Substitutions in a minibinder against a type 12 methyltransferase

The target was a type 12 methyltransferase from Actinomycetota, possibly one domain of the full protein: MAASDRERWDARHTAAGAGAPLPPDALRGRTDLLPSSGRALDVACGRGAVAVWLAMHGLDVVAVDVSPAGLAAGAGLAAGHDVRVRWVEADLDAGFPRDDDRYDVVVCQRFRDPALYPALRAALAPDGLLVVTVLSEVGDTGGPFRAVPGELTAAFAGLEVLAHGEGDGEAHLVARLPA

The starting design was a 66-residue minibinder: NPQEIILRYRKSRFPDDDSLEAFLKELGADFEFKADDDHITITIELNAEQAEALAEFLFERLNDDD

Computed backbone of the complex, before any changes:
């Protein structure tokens, strides 16, 4: 039996302590791939560690999540690091925010919803960088929320693959939309 | 640096829309909201202290209704 959502929310926000900005997992050691300026979209941003990290690297960031309390916590983190991020509650039934904006960087870390893959692709500007990490069947446990082998490369076919890996229960893709 | 938060939710999500609005007024935050048929969109500008207070408020009032 799961704890109440209030208790789960408390655990999520007290266990980590104050968050810290962090690069997306798939870009560790590869921050050379980031553009020096432009717009970034962080999908399923949680408490905003990646969003704030992107903003600290000079990008104009929009961060989207389902949890309004998480967004407010991310705003505190951004303010503490003297950067600005736009925090937007996602309504997945209505898609992303109504803007048809395109982004030079799109990140979706540790959130898997294949129904969103077309929207992630559509959000890329020409030469835009896509960074995705999901749980995977490859090299660990199965389950209904895990990507099948090859899922990311198939879903984002046509993008230039810069990095891809599957194993240890995770999959990642770093890819670029051709100009 | 002030932060901008945009929330969009069904009117039923807070049992009383006035409770969020009243909280934001007491907090001294700048905000605008717009309602359509059954949704409210609210844009909130916050400093660090206000963002922490809002996070606590939202955590305390939101339940998993799934």
């Amino acid at each position: 039996m799961a704890a109440s959502d209030r208790e789960r929310w408390d655990a999520r926000h007290t266990a980590a302590g104050a968050g810290a900005p962090l690069p997306p997992d798939a870009l560790r050691g590869r921050t050379d791939l980031l553009p020096s300026s432009g717009r970034a979209l962080d999908v399923a941003c949680g408490r905003g560690a990646v969003a704030v990290w992107l903003a600290m690297h000079g990008l104009d960031v929009v961060a989207v999540d389902v949890s309004p309390a998480g967004l407010a916590a991310g705003a505190g983190l951004a303010a503490g690091h003297d950067v600005r991020v736009r925090w937007v509650e996602a309504d997945l039934d209505a898609g992303f925010p109504r803007d048809d904006d395109r982004y030079d960087v799109v990140v979706c870390q540790r959130f898997r919803d294949p129904a969103l893959y077309p929207a992630l692709r559509a959000a890329l500007a020409p030469d835009g960088l896509l960074v995705v990490t999901v749980l995977s069947e490859v090299g660990d446990t199965g389950g209904p929320f895990r990507a099948v082998p090859g899922e990311l490369t198939a879903a984002f076919a046509g993008l230039e693959v810069l990095a891809h890996g599957e194993g240890d229960g995770e999959a990642h893709l770093v890819a670029r939309l051709p100009a | 640096n002030p932060q901008e938060i945009i929330l969009r939710y069904r009117k039923s999500r807070f049992p009383d829309d006035d409770s969020l609005e009243a909280f934001l007024k007491e907090l001294g935050a700048d905000f605008e909201f717009k309602a359509d048929d059954d949704h409210i969109t609210i844009t909130i500008e916050l400093n660090a202290e206000q963002a922490e207070a809002l996070a606590e408020f939202l955590f305390e009032r939101l339940n998993d209704d799934d």

The site had two parts. A target strand running from Val85 to Glu89 paired with the binder's first strand, and beside it a target helix presented Pro68 and a row of alanines to the binder's second helix. All structures and binding effects described here came from computation, and none was measured. Each mutant was compared with its parent, the best design up to that point.

Mutant 1. A48Y was predicted to impair binding. Ala48, on the binder's second helix, had only grazed the target's Gly76 and Ala79, whereas tyrosine rested against both and reached Gly80. Elsewhere, binder Ile5 gained target Leu71, but binder Arg13 lost its salt bridge to target Glu89 and binder Phe59 left target Trp9. The bulky ring may have shifted the binder on this shallow surface.

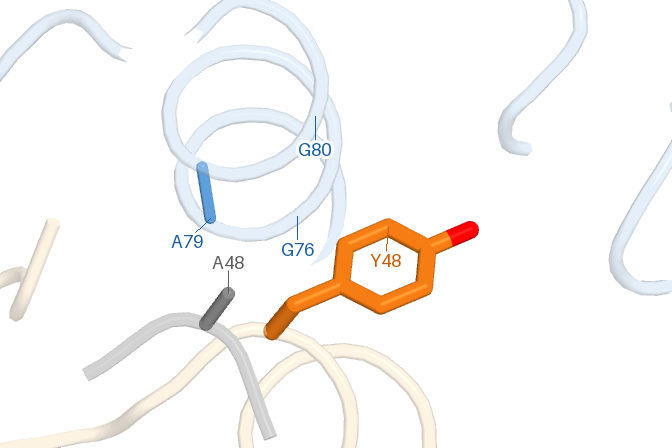
A48Y near Gly76, Ala79 and Gly80, with the old side chain in gray, the new one in orange and target residues in blue. Dashes in these pictures mark polar contacts in a single prediction; the text follows the consensus of the predictions, so the two can differ.

Mutant 2. With Q3Y, predicted binding was far weaker. The binder's Gln3 had lain against target Ala75 and Ala78 while hydrogen bonding to Trp87 and the backbone of Val83 and Val85. The mutant could not be placed reliably on the target. A large, rigid ring probably could neither fit this niche nor replace the amide's bonds.

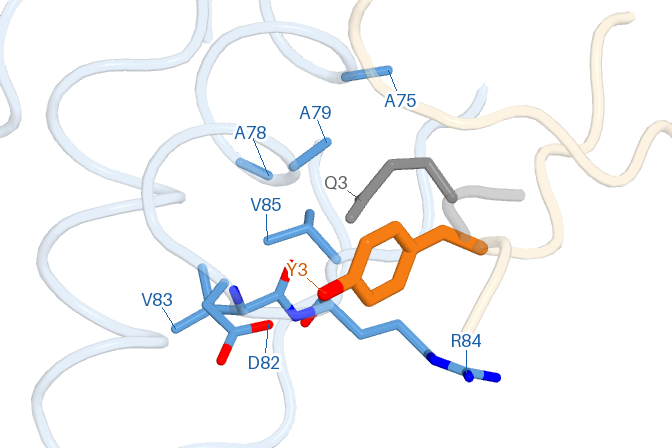
Q3Y laid onto the earlier design's pose, near target Ala75, Ala78, Val83 and Val85.

Mutant 3. Q3N+I6V weakened predicted binding. The binder's new Asn3 kept glutamine's hydrogen bonds and traded contact with target Ala78 for packing against Trp87. Binder Val6 preserved the strand pairing but no longer reached target Arg86, and binder Asn1 slipped off target Val83. This comparison could not divide the cost between the substitutions.

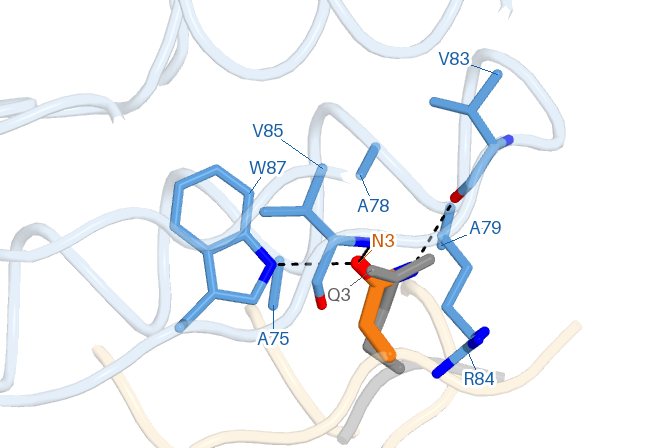
Q3N among target Ala75, Val83, Val85 and Trp87.

Mutant 4. Predicted binding was weaker for R13V+R61E. Arg13, in a binder loop, had touched target Pro68 and formed a salt bridge with Glu89, and valine did neither. Binder position 61 had no lasting target contact before or after. The missing charge pair was a plausible cause, although the change at 61 could have contributed.

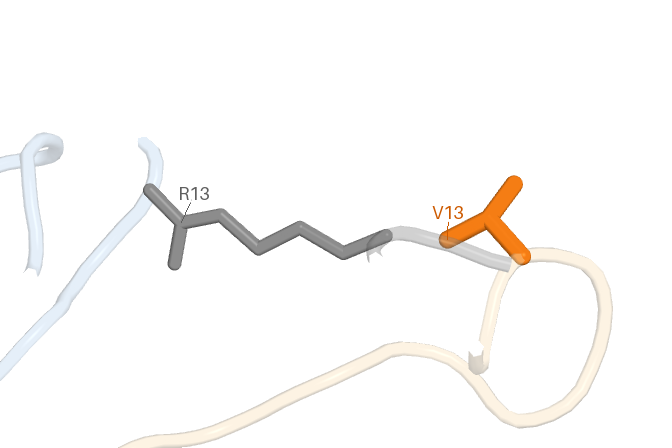
R13V, with the old binder laid onto the new pose and no target residue close enough to draw.

Mutant 5. F59E was predicted to impair binding. The binder's Phe59 had leaned on target Arg6 and Trp9, and glutamate exchanged those contacts for a salt bridge to target Arg47. An exposed charge pair competes with water, and this one apparently did not make up for the aromatic ring.

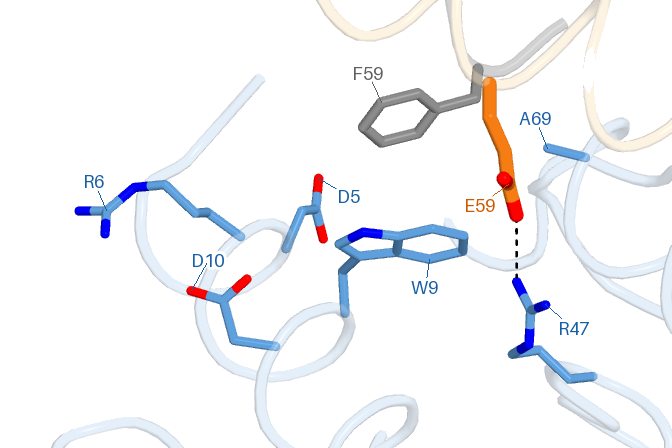
F59E near target Arg6, Trp9 and Arg47.

Mutant 6. N1S+Q3N was predicted to improve binding, and this mutant became the parent. The binder's Asn1 had touched target Asp82 and Val83, hydrogen bonding to the former's backbone, while serine lay against Arg84 instead. Binder Asn3 again kept the amide's hydrogen bonds and packed against target Trp87, and binder Ile5 picked up target Leu71. Shorter side chains may have seated the start of the strand better, but Q3N had also appeared in a weaker mutant, and neither substitution could be credited alone.

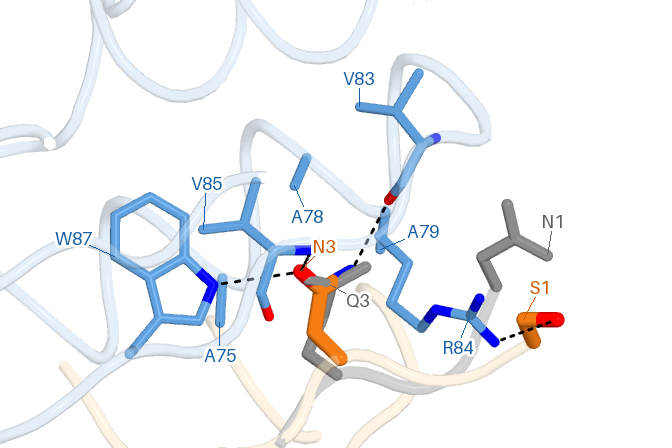
N1S+Q3N near target Val83, Arg84, Val85 and Trp87.

Mutant 7. R8E+L54Y made predicted binding much weaker. In the parent, Arg8 had hydrogen bonded through its backbone to target Glu89, and Leu54 had sat against target Ala72. No trustworthy pose emerged for the mutant. Repulsion from Glu89 and crowding at Ala72 were both possible reasons.

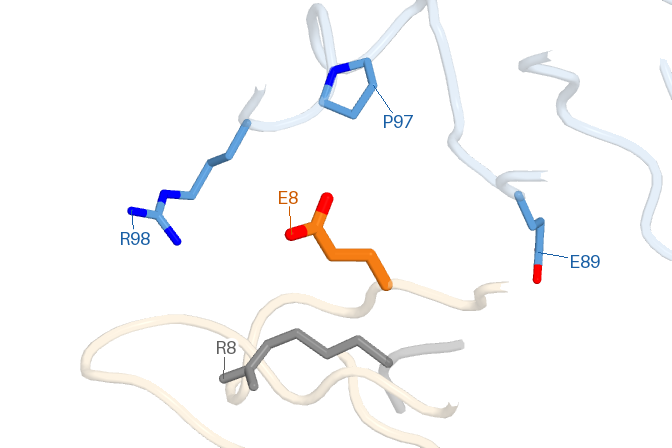
R8E near target Glu89, Pro97 and Arg98.

Mutant 8. For I6V+L7I, predicted binding was far weaker. The binder's Val6 kept its backbone bonds to target Trp87 and Glu89 but lost contact with Arg86. Binder Ile7 touched target Pro68 and Glu89 just as leucine had, while the salt bridge from binder Arg13 to Glu89 disappeared. Even these conservative substitutions seemed to disturb the side chains around the paired strands.

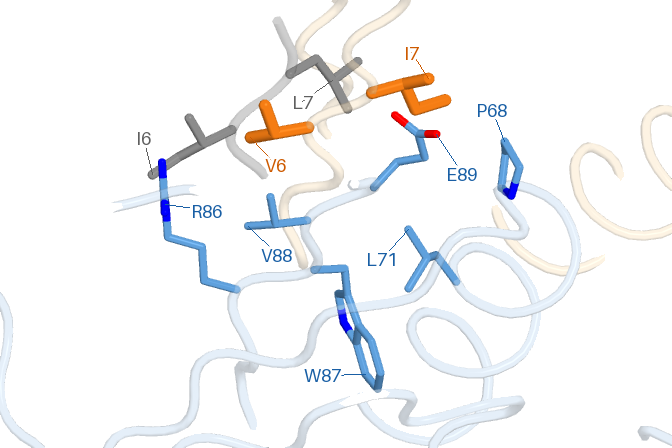
I6V+L7I near target Pro68, Arg86, Trp87 and Glu89.

Mutant 9. I6D+F59L was predicted to impair binding severely. The binder's Asp6 kept the strand pairing, replaced packing against target Arg86 with a salt bridge, and touched Val88. Binder Leu59 met target Arg12 and Ala69, where this parent's phenylalanine had only brushed Ala69. The added contacts did not explain the result, though aspartate is generally a poor strand former and offers little nonpolar surface.

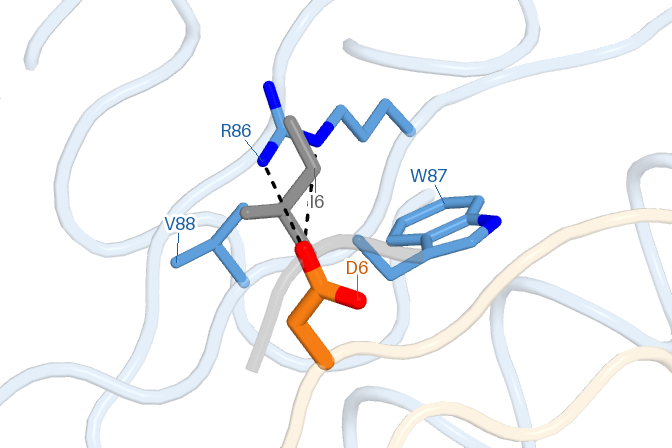
I6D beside target Arg86, Trp87 and Val88.

Mutant 10. I6V alone made predicted binding much weaker. The backbone bonds survived, and binder Phe59 settled against target Ala69, but binder Val6 touched target Val88 in place of Arg86. Isoleucine's extra carbon probably mattered for reaching the nonpolar stem of that arginine. This substitution could therefore have accounted for the losses in mutants 3 and 8.

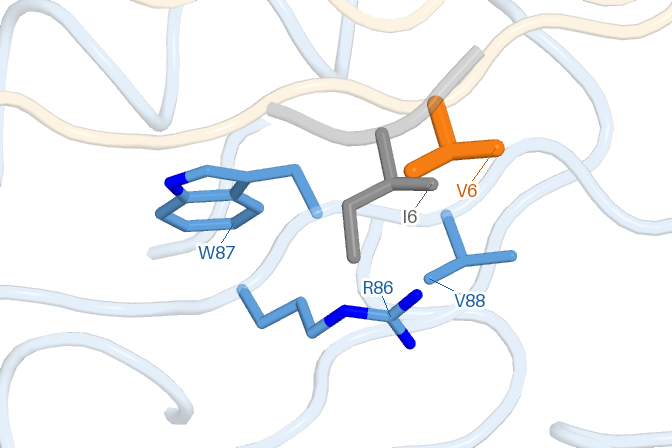
I6V beside target Arg86, Trp87 and Val88.

Mutant 11. Predicted binding was far weaker with R13I+A55L. Binder Ile13 lost arginine's salt bridge to target Glu89 and found no stable replacement. Binder Leu55 kept alanine's contacts with target Ala72 and Ala73 and added Ala69. The lost charge pair echoed mutant 4, but leucine might also have wedged the helices apart.

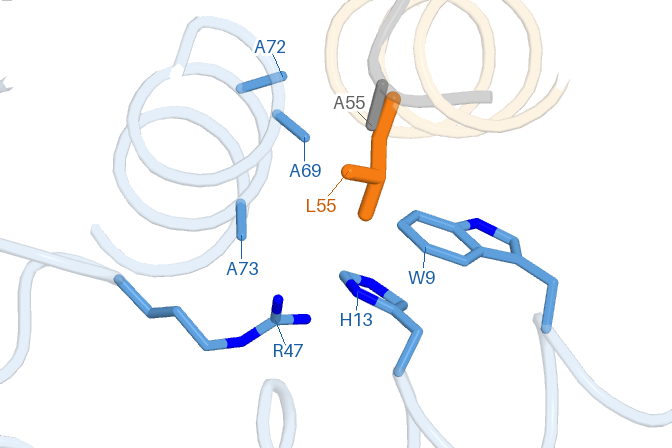
A55L near target Ala69, Ala72 and Ala73, with the old binder laid onto the new pose.

Mutant 12. R8V was predicted to impair binding greatly. Binder position 8 retained its backbone hydrogen bond to target Glu89, so the contacts offered no explanation. A positive charge near that glutamate may have helped at a distance, which would also fit mutant 7.

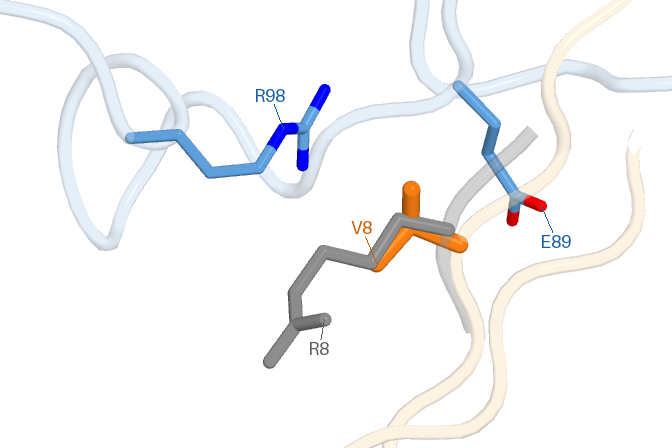
R8V near target Glu89 and Arg98, with the old binder laid onto the new pose.

Mutant 13. E4D left predicted binding far weaker. The binder's Glu4 had lain along target Arg86. Aspartate kept the backbone pairing with target Trp87 but lost Arg86, and binder Arg8 lost its bond to target Glu89. Since the charge was unchanged, glutamate's reach or its greater comfort in a strand probably made the difference.

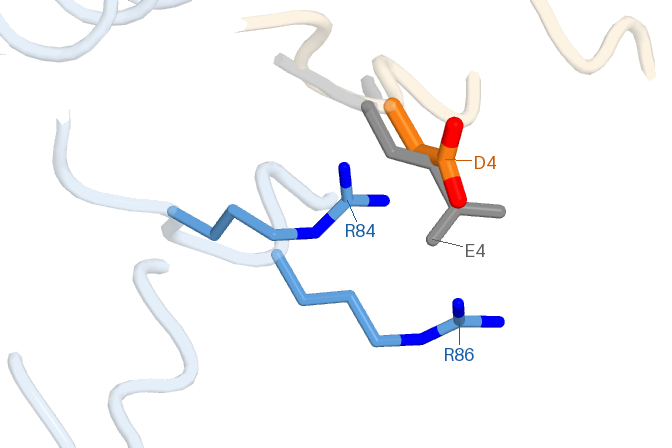
E4D near target Arg84 and Arg86, with the old binder laid onto the new pose.

Mutant 14. With I5V, predicted binding was stronger, and this mutant became the parent. The binder's Ile5 had touched target Leu71, Ala72, Ala75 and Trp87, whereas valine touched only Trp87. Lost contacts could not themselves explain a gain. Perhaps isoleucine had been a tight fit against the target helix, and valine eased it while still favoring a strand.

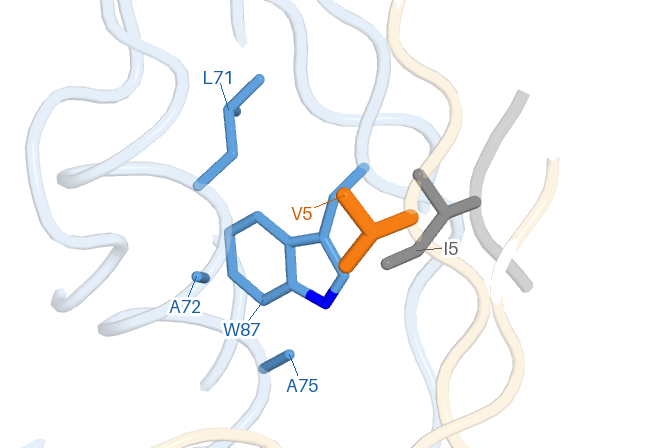
I5V near target Leu71, Ala72, Ala75 and Trp87.

Mutant 15. I6V, now on a parent carrying Val5, was predicted to impair binding. Binder Val6 kept the strand pairing and the contact with target Val88 but again fell short of Arg86. The same shortening thus had opposite predicted effects at neighboring positions, whose side chains pointed to opposite faces of the strand.

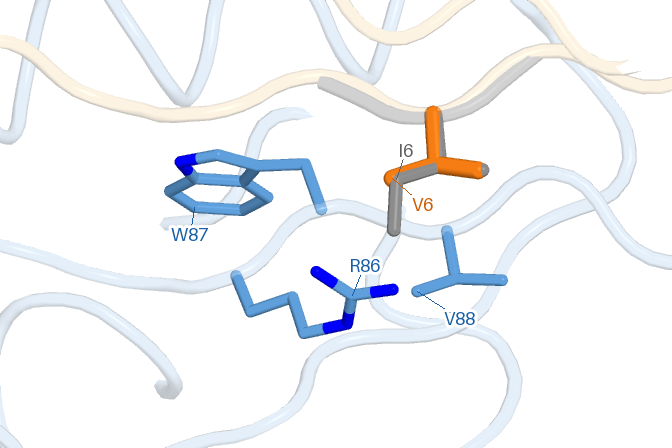
I6V on the new parent, beside target Arg86, Trp87 and Val88.

Mutant 16. A51D+L62E made predicted binding much weaker. The binder's Ala51 had rested on target Ala75, and its Leu62 on target Pro68. The mutant had no dependable pose. Both substitutions put a carboxylate where a nonpolar contact had been, which was probably costly, although their effects were not separated.

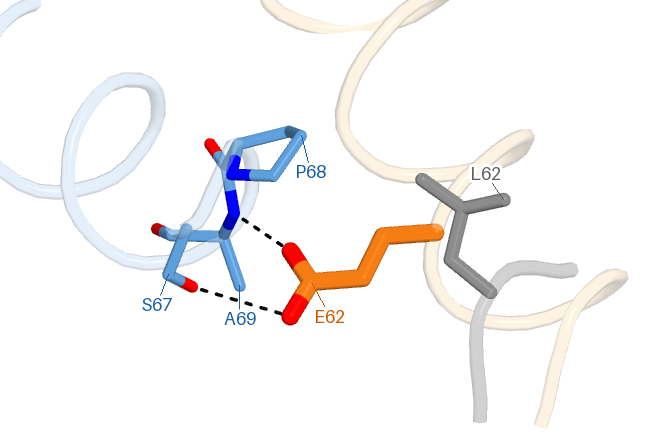
L62E near target Ser67, Pro68 and Ala69.

The best design overall was mutant 14, carrying N1S+Q3N+I5V. Its interface was modelled with confidence, and its predicted binding was far stronger than that of the starting design.

Its sequence was: SPNEVILRYRKSRFPDDDSLEAFLKELGADFEFKADDDHITITIELNAEQAEALAEFLFERLNDDD

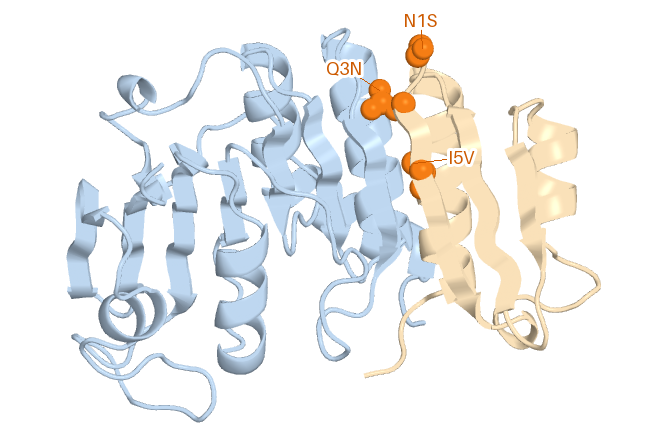
The final complex, with the target in pale blue, the binder in pale orange and side chains that differ from the start as orange spheres.

For this target, the predictions favored a binder strand paired with target Trp87 and Glu89 and fitted closely on both faces. On the binder, they favored a small polar Ser1 together with the amide of Asn3, which bonded to target Val83, Val85 and Trp87, and a compact Val5 against Trp87. Glu4 and Ile6 appeared to need their full length to reach target Arg86. Arginine was preferred at binder position 8 and probably at 13, both near target Glu89.

On the binder's second helix, the favored design kept small Ala51 and Ala55 and nonpolar Leu54, Leu58 and Leu62 against the target's Pro68 and alanines, with aromatic Phe59 by target Trp9 and Arg12. Binder Glu60 formed a salt bridge with target Arg6 but was never varied. The predictions argued against tyrosine at binder positions 3 and 48, shorter side chains at 4 and 6, and acids in place of nonpolar contacts. Added contacts or salt bridges were no guarantee of stronger predicted binding.